# Reading a minibinder interface, one side chain at a time

A tyrosine sits on a strand of the prepilin-type processing-associated H-X9-DG protein from Nitrobacteraceae, in a site that also takes in a short helix and the start of the chain. This protein is our target, and facing it is an 81-residue minibinder.

Target sequence: MSALMTKPVAAPTAIAVSEHLDRLELTMEGQRLELSAGRLRAACKCAHCLRARIDGVFPAQFDGIAITTVAPIGGYAVNIGFSDGHVRGIYPWAYLLQLSAA

Starting binder: HNPISKRVIFELDGDIIDFVFDWVRFKDENGKTKYVVVGFSSNEKTGEVAMFEIEVESEEEDEEKLVKIFTEKFKELIKNQ

Backbone model:
């Protein structure tokens, strides 16, 4: 089993999409964080993205991509949809924090 | 609507686990059918979250049976850790 185990991470006190829809803006654990839509899309761990990686057709980068939807899930994650029609991305708060630190 | 395929809520040792997952099927180098189960779990009592990727070997193709197989495999793995 490959797993990321994390301590509890509180939901953001603020979450918004930037004016041009190209960044997710968060306040998490007292920190202001930004994640580009392209980075979020490239980091998606859903089964469809896994299939694309296995098949060797997952893009190296996502140019011009925008965030189209943001919907909380169960108090611990957010579902993010993108302008390419991909709506399967689920991002636990801990994963967003991990992505921002890298 | 949330596009995640499956969600199972179960109790383990007094904790409530929210197991949210999907899968991909593939053949390994020996031609055996395998699944990679991807997703996350949340322990509502502790607030712990795990993101996981688990390989499961199975020739089963029925979706409802696969949900059961993957749920039981996940319970086994977290109980033994």
């Amino acid at each position: 089993m490959s797993a990321l185990m994390t301590k509890p991470v509180a939901a953001p006190t603020a979450i918004a999409v930037s004016e041009h829809l190209d960044r997710l803006e968060l306040t998490m654990e007292g920190q202001r964080l930004e994640l580009s839509a392209g980075r979020l899309r490239a980091a998606c761990k859903c089964a469809h993205c896994l299939r694309a990686r296995i098949d060797g057709v997952f893009p190296a980068q996502f140019d011009g991509i925008a965030i189209t939807t943001v919907a909380p899930i169960g108090g611990y994650a957010v579902n993010i949809g993108f302008s390419d029609g991909h709506v399967r991305g689920i991002y636990p708060w801990a994963y967003l924090l991990q992505l921002s630190a890298a | 609507h949330n596009p995640i395929s499956k969600r199972v809520i179960f109790e383990l040792d007094g904790d409530i686990i929210d197991f949210v997952f999907d899968w991909v099927r593939f053949k390994d180098e020996n031609g055996k059918t395998k699944y990679v189960v991807v997703g996350f779990s949340s322990n509502e009592k502790t607030g712990e979250v795990a993101m996981f990727e688990i390989e499961v070997e199975s020739e089963e193709e029925d979706e409802e049976k696969l949900v059961k197989i993957f749920t039981e495999k996940f319970k086994e793995l977290i109980k033994n850790q």

Every structure here, and every verdict on whether binding strengthens, weakens or holds, is computed rather than measured. Each mutant is built on the running best and compared with it, and its substitutions, always in the binder, carry forward only if the modelled interface improves.

## The binder's sheet and the target's N-terminal segment

Binder Val36 rests against Leu50 on the target's helix, while Ser42, also on the binder's third strand, meets that tyrosine, target Tyr76. What happens with Val36→Gln and Ser42→Tyr together?

The modelled interface improves greatly, and this mutant becomes the running best. Gln36 keeps target Leu50, adds Ala47 and hydrogen-bonds to Arg51, while Tyr42 lies against Tyr76. Both the polar bond and the larger aromatic surface could help, but we cannot divide the credit.

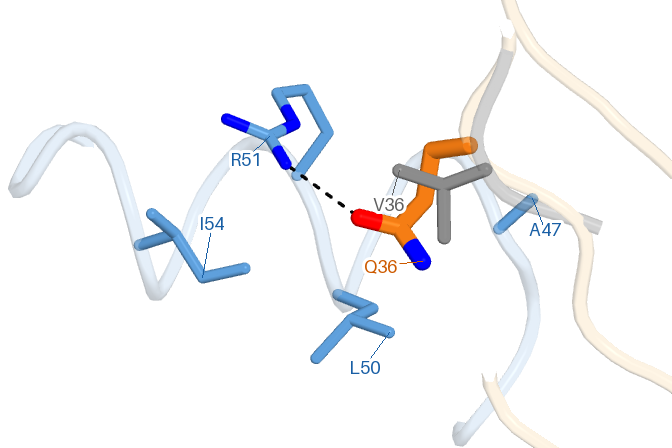
Val36→Gln beside target Ala47, Leu50, Arg51 and Ile54, with the old side chain gray, the new one orange and target residues blue. Each close-up shows one of several predicted models, with close polar atoms joined by dashes; some don't hold up in repeat predictions, and the text doesn't count them.

Binder Pro3, in a loop, grazes target Arg88; binder Val49, on the fourth strand, pairs its backbone with target Thr6 and touches Tyr76 and Pro92. What do Pro3→Tyr and Val49→Phe do?

They leave the modelled interface about level. Tyr3 settles against Arg88, and Phe49 keeps the same partners, though an additional hydrogen bond to Thr6 goes. The extra bulk seems to offer no net benefit.

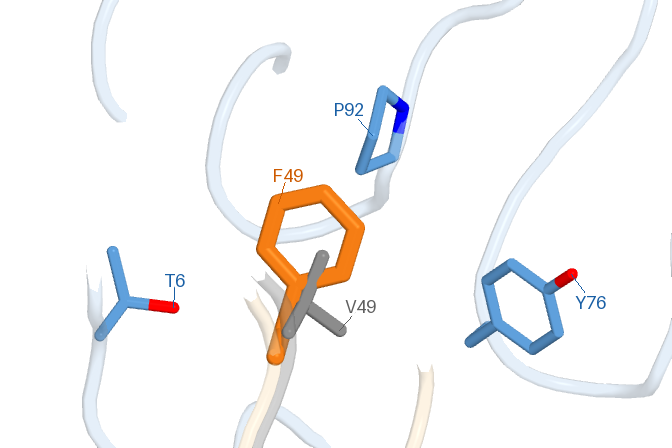
Val49→Phe with target Thr6, Tyr76 and Pro92.

Nearby, binder Gly47 only brushes target Pro8. How does Gly47→Val fare?

The modelled interface deteriorates. Valine does reach Pro8, but binder Val49 loses a hydrogen bond to target Thr6, and binder Phe52 shifts from target Ala3 to Met1. A branched residue may strain a backbone that glycine accommodates easily.

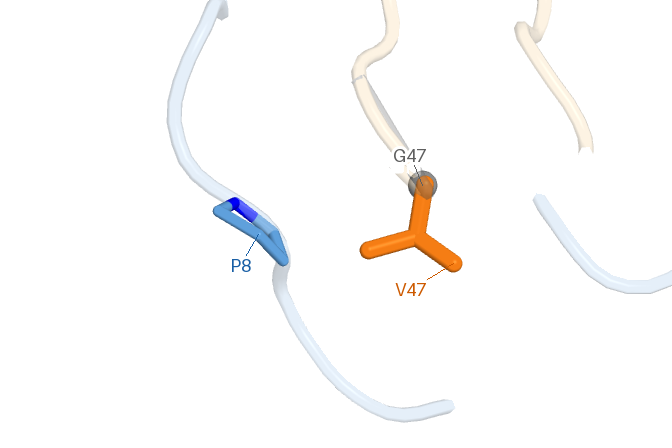
Gly47→Val next to target Pro8.

On the binder's second strand, Val20 sits among target Ile73, Tyr76 and Ile90. Does the extra carbon of Val20→Ile matter?

Hardly: the modelled interface holds steady. Isoleucine retains only Ile73, which suggests that a nonpolar residue here has some freedom in its choice of partners.

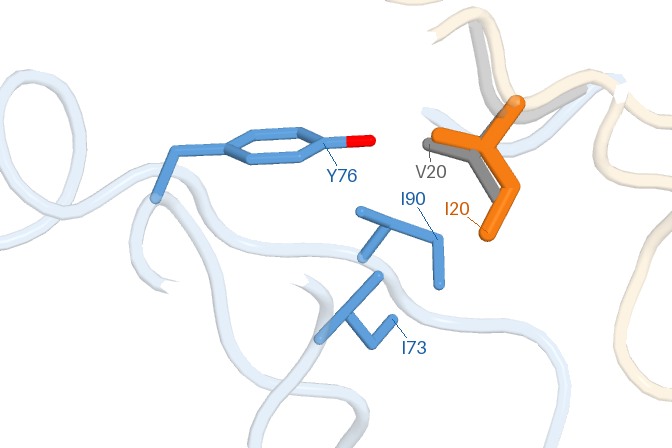
Val20→Ile among target Ile73, Tyr76 and Ile90.

Return to binder Val49, bonded to target Thr6 and lying against Tyr76 and Pro92. What if it takes a charge, as Val49→Glu?

The modelled interface is essentially unchanged. Glutamate loses the Thr6 bonds and merely skims its target neighbours, so the contacts do not explain this tolerance.

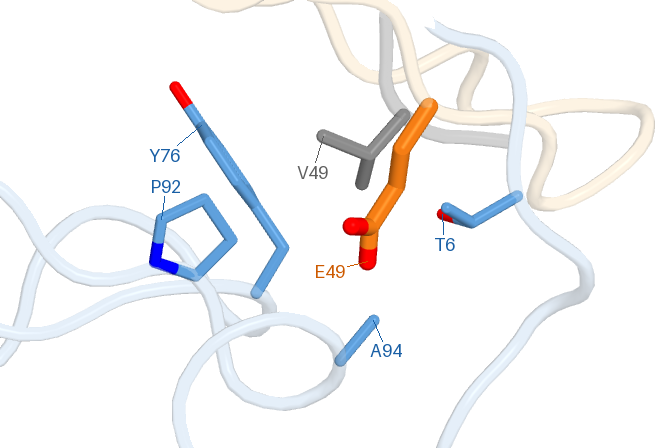
Val49→Glu near target Thr6, Tyr76, Pro92 and Ala94.

Binder Asp18, on the second strand, both touches target Tyr76 and hydrogen-bonds to it. Where does Asp18→Val lead?

Here the modelled interface deteriorates. Valine still meets the tyrosine, but the hydrogen bond is gone, and binder Val20 parts from target Ile73, Tyr76 and Ile90. The carboxylate probably helps to position Tyr76 against the binder's sheet.

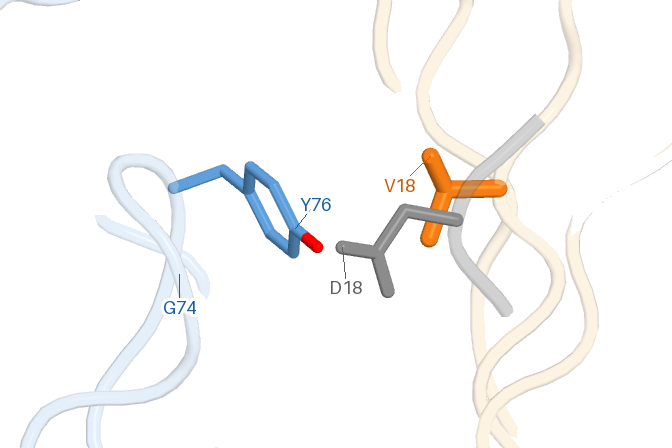
Asp18→Val beside target Gly74 and Tyr76.

Binder Glu48 makes only glancing contact with target Met5, Thr6 and Pro8. What would you expect from Glu48→Phe?

The modelled interface comes out much the same. The ring leans on target Lys7 and Pro8, while farther along the strand binder Phe52, Glu53 and Ile54 lose contacts with the target's first residues. Gain and loss may cancel.

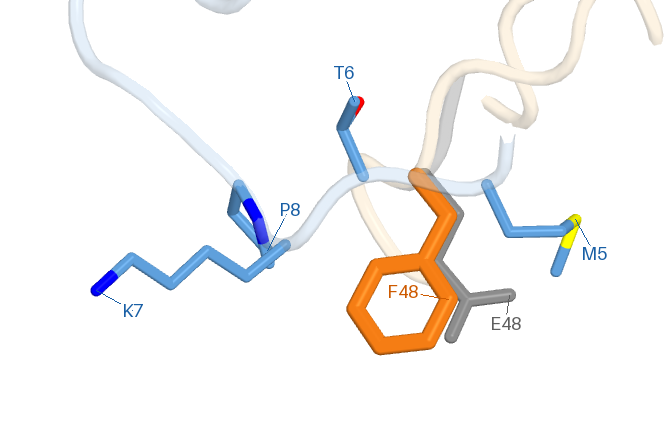
Glu48→Phe along target Met5, Thr6, Lys7 and Pro8.

## The middle of the sheet

Binder Val38, on the third strand, nestles against target Cys46, Ala47 and Leu50, whereas binder Asn2, in a loop, has no lasting partner on the target. What follows from Asn2→Ser with Val38→Asp?

The modelled interface deteriorates sharply. Ser2 stays unengaged and Asp38 keeps valine's neighbours, but binder Gln36 loses its bond to target Arg51. Pressing a charge into a nonpolar patch is the likely cost, although neither substitution is tested alone.

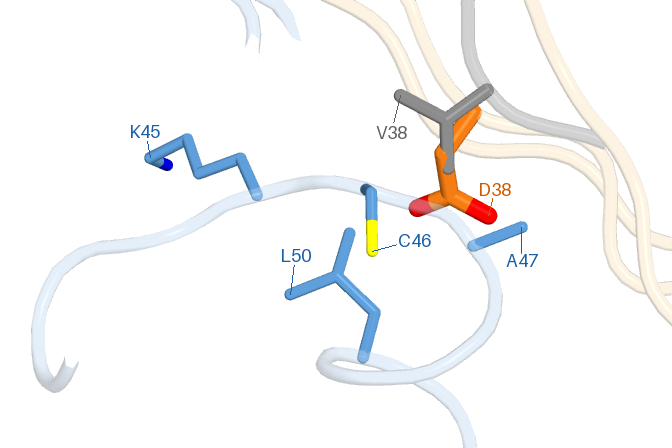
Val38→Asp facing target Lys45, Cys46, Ala47 and Leu50.

Threonine has nearly the shape of valine, with a hydroxyl replacing a methyl. How does Val20→Thr do, where the binder meets target Ile73, Tyr76 and Ile90?

The modelled interface deteriorates by a wide margin. Thr20 trades its nonpolar contacts for a hydrogen bond to Tyr76, while binder Asp18 loses its own, and binder Asp22 leaves target Cys46 and Ala47. Since isoleucine is tolerated, polarity is the probable trouble: a new hydrogen bond can displace an existing one.

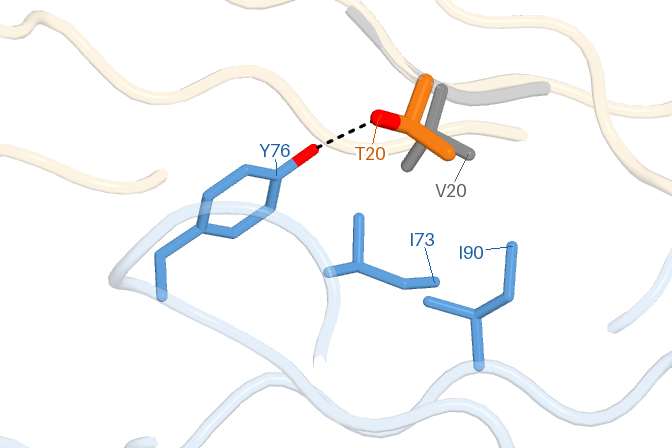
Val20→Thr with target Ile73, Tyr76 and Ile90.

Binder Asp22, on the same strand, touches target Cys46, hydrogen-bonds to the backbone of Ala47 and forms a salt bridge with Arg88. What does Asp22→Met bring?

The modelled interface deteriorates severely, and the binder can no longer be placed reliably, so there are no new contacts to read. Methionine presumably cannot replace a carboxylate that serves both a backbone group and a positive charge.

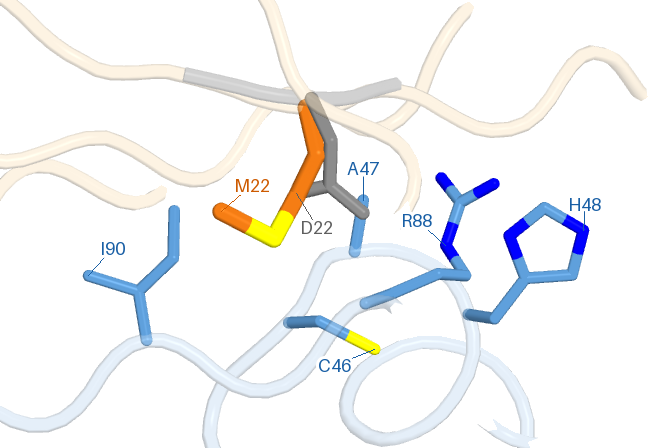
Asp22→Met overlaid on the earlier pose, near target Cys46, Ala47 and Arg88.

## Around the target's tyrosine and first strand

Binder Tyr42 lies against target Tyr76, and binder Ala50, on the fourth strand, against target Met5. Suppose we combine Tyr42→Leu with Ala50→Phe?

The modelled interface deteriorates markedly. Leu42 still meets Tyr76, and Phe50 spans target Ala3 and Met5, but binder Asp18 loses its hydrogen bond and binder Phe52 loses Ala3. The cause could be the missing ring at one site, crowding at the other, or both.

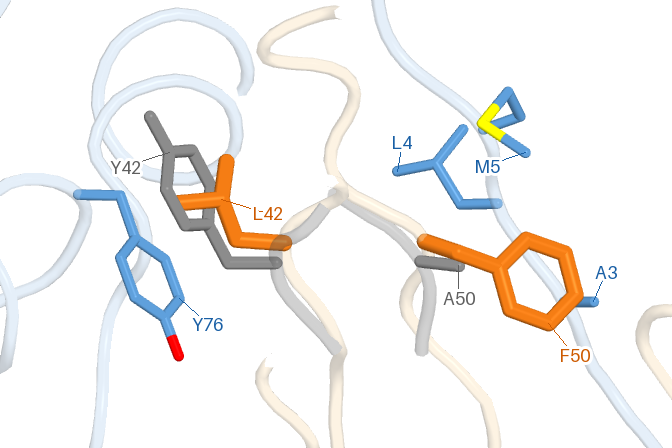
Tyr42→Leu and Ala50→Phe with target Ala3, Leu4, Met5 and Tyr76.

From the binder's helix, Leu77 touches target Met1. What does Leu77→Lys change?

Very little, as the modelled interface keeps its standing. Lysine still contacts Met1, although binder Glu53 loses its backbone bond to target Ser2. Its hydrocarbon stem may stand in for leucine.

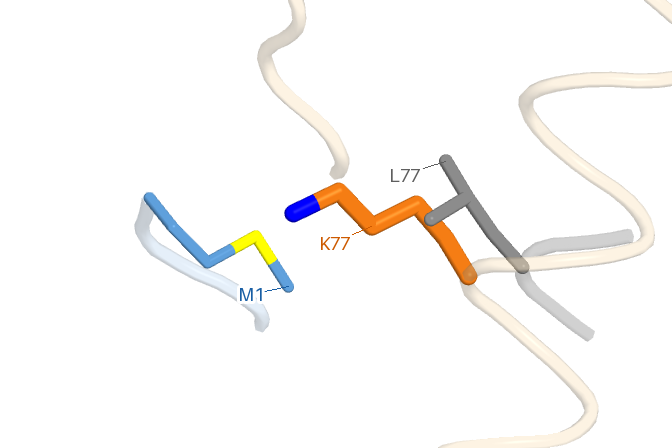
Leu77→Lys beside target Met1.

Binder Met51, on the fourth strand, pairs its backbone with target Leu4 and rests against Lys45. How does Met51→Asp compare?

The modelled interface neither improves nor deteriorates appreciably. Aspartate forms a salt bridge with Lys45, but the Leu4 pairing goes, as do binder Val20's contacts with target Ile73 and Ile90. The new attraction may only repay those losses.

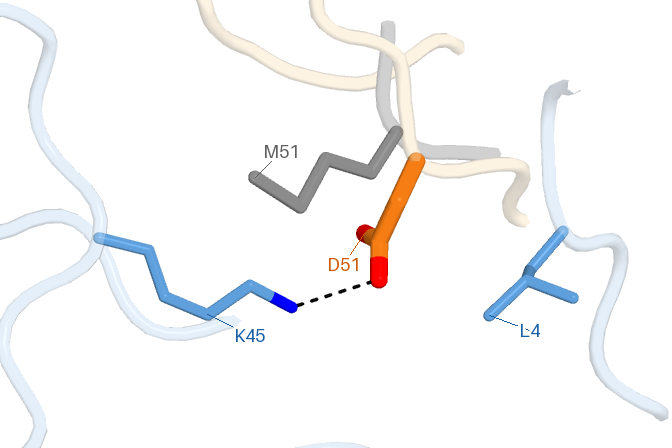
Met51→Asp near target Leu4 and Lys45.

Binder Phe19, on the second strand, scarcely reaches target Tyr76, and binder Glu48 skims target Met5, Thr6 and Pro8. What comes of Phe19→Arg with Glu48→Pro?

The modelled interface deteriorates steeply. Arg19 finds no stable target partner, Pro48 meets Met5, and binder Val49 loses Tyr76. These small shifts explain little. Proline may distort its strand, or arginine may unsettle the binder's fold.

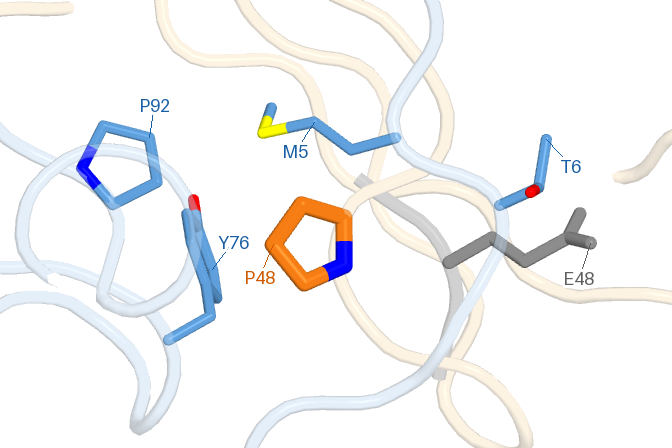
Glu48→Pro with target Met5, Thr6, Tyr76 and Pro92.

## The target's helix and the neighbouring nonpolar patch

Binder Gln36 touches target Ala47 and Leu50 and hydrogen-bonds to Arg51. What about Gln36→Met, similar in length but nonpolar?

With this mutant the modelled interface deteriorates. Methionine lies along target Leu50, Arg51 and Ile54 without the hydrogen bond, and binder Glu55 loses its salt bridge to Arg51. That arginine appears to prefer polar partners.

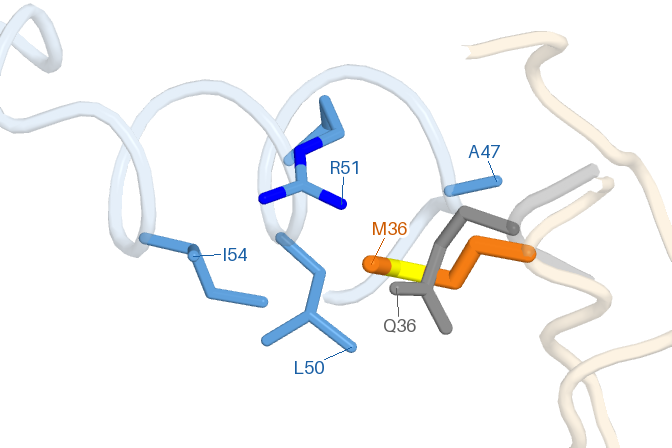
Gln36→Met against target Ala47, Leu50, Arg51 and Ile54.

Binder Phe40, on the third strand, covers target Ile90 and Pro92. Which way does Phe40→Ile go?

The modelled interface improves, making this the running best. Isoleucine keeps both partners and adds target Tyr76, and binder Met51 now reaches Pro92, though binder Val20 loses target Ile73 and binder Val49 loses Tyr76. A smaller, branched side chain that suits a strand may fit this patch more snugly.

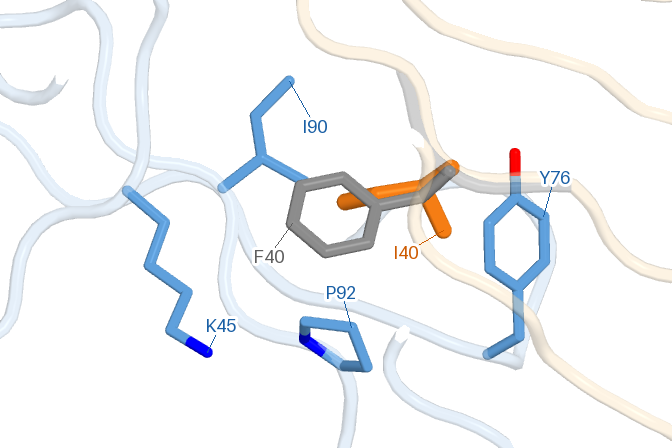
Phe40→Ile among target Lys45, Tyr76, Ile90 and Pro92.

Binder Glu55, on the fourth strand, forms a salt bridge with target Arg51. What is the effect of Glu55→Arg?

Reversing the charge makes the modelled interface deteriorate. Positive side chains now sit close together, and binder Gln36 loses its hydrogen bond to Arg51. Repulsion probably disturbs the surrounding polar network.

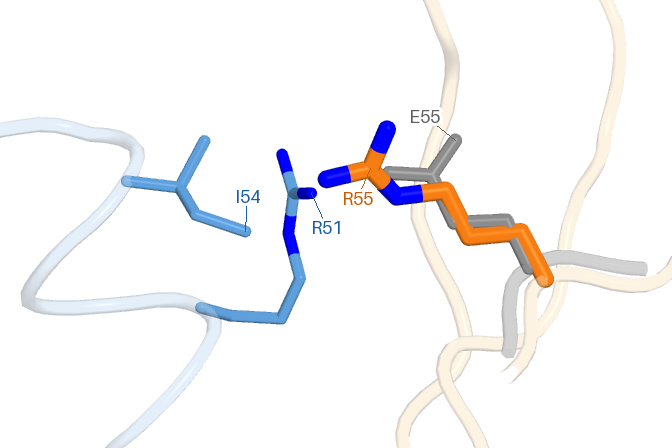
Glu55→Arg near target Arg51 and Ile54.

Consider again binder Phe19, with its faint contact to target Tyr76. How does Phe19→Leu turn out?

The modelled interface improves, and the substitution joins the running best. Leucine's contact with Tyr76 is just as faint, so the contacts offer no explanation; an effect within the binder's own fold is possible.

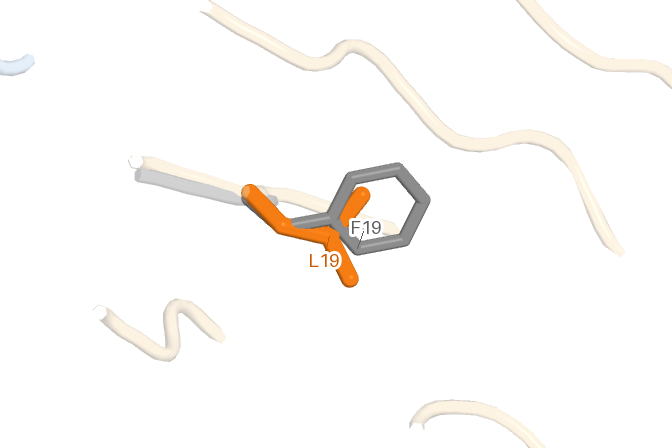
Phe19→Leu, with no target residue near enough to draw.

## The interface as a whole

The best design overall carries Phe19→Leu, Val36→Gln, Phe40→Ile and Ser42→Tyr. Its interface is predicted with confidence and ranks far above that of the starting binder.

Final binder: HNPISKRVIFELDGDIIDLVFDWVRFKDENGKTKYQVVGISYNEKTGEVAMFEIEVESEEEDEEKLVKIFTEKFKELIKNQ

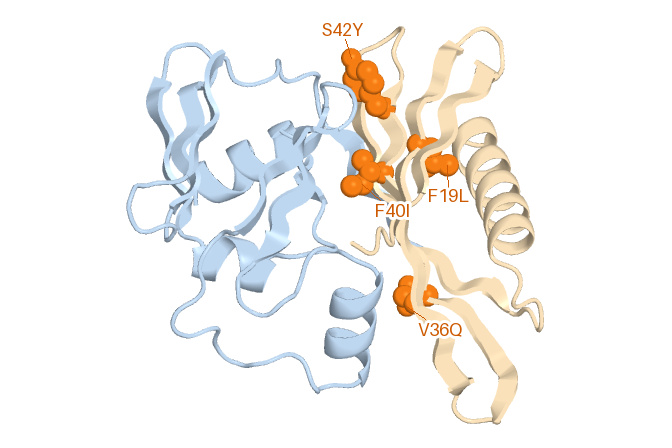
The whole final complex, with the target pale blue, the binder pale orange and side chains that differ from the start as orange spheres.

So what does this target want? The predictions favor a binder sheet with compact nonpolar residues in the middle: Val20 and Ile40 toward the target's Tyr76, Ile90 and Pro92 patch, and Val38 toward its helix. Around these they favor matched polar partners: binder Asp22 for target Arg88 and the Ala47 backbone, binder Gln36 and Glu55 for target Arg51, and binder Asp18 for target Tyr76. Binder Tyr42 also meets that tyrosine, though its contribution is never isolated.

The binder's fourth strand pairs with the target's first through the backbone, and the models accept varied side chains at binder positions 49 and 51. They prefer glycine to valine at 47, and leucine to phenylalanine at 19. They disfavor a polar residue at binder position 20, nonpolar replacements at 18, 22 or 36, and a positive charge at 55. On the less certain evidence of paired substitutions, they also argue against a charge at 19 or 38, proline at 48 and a bulky ring at 50.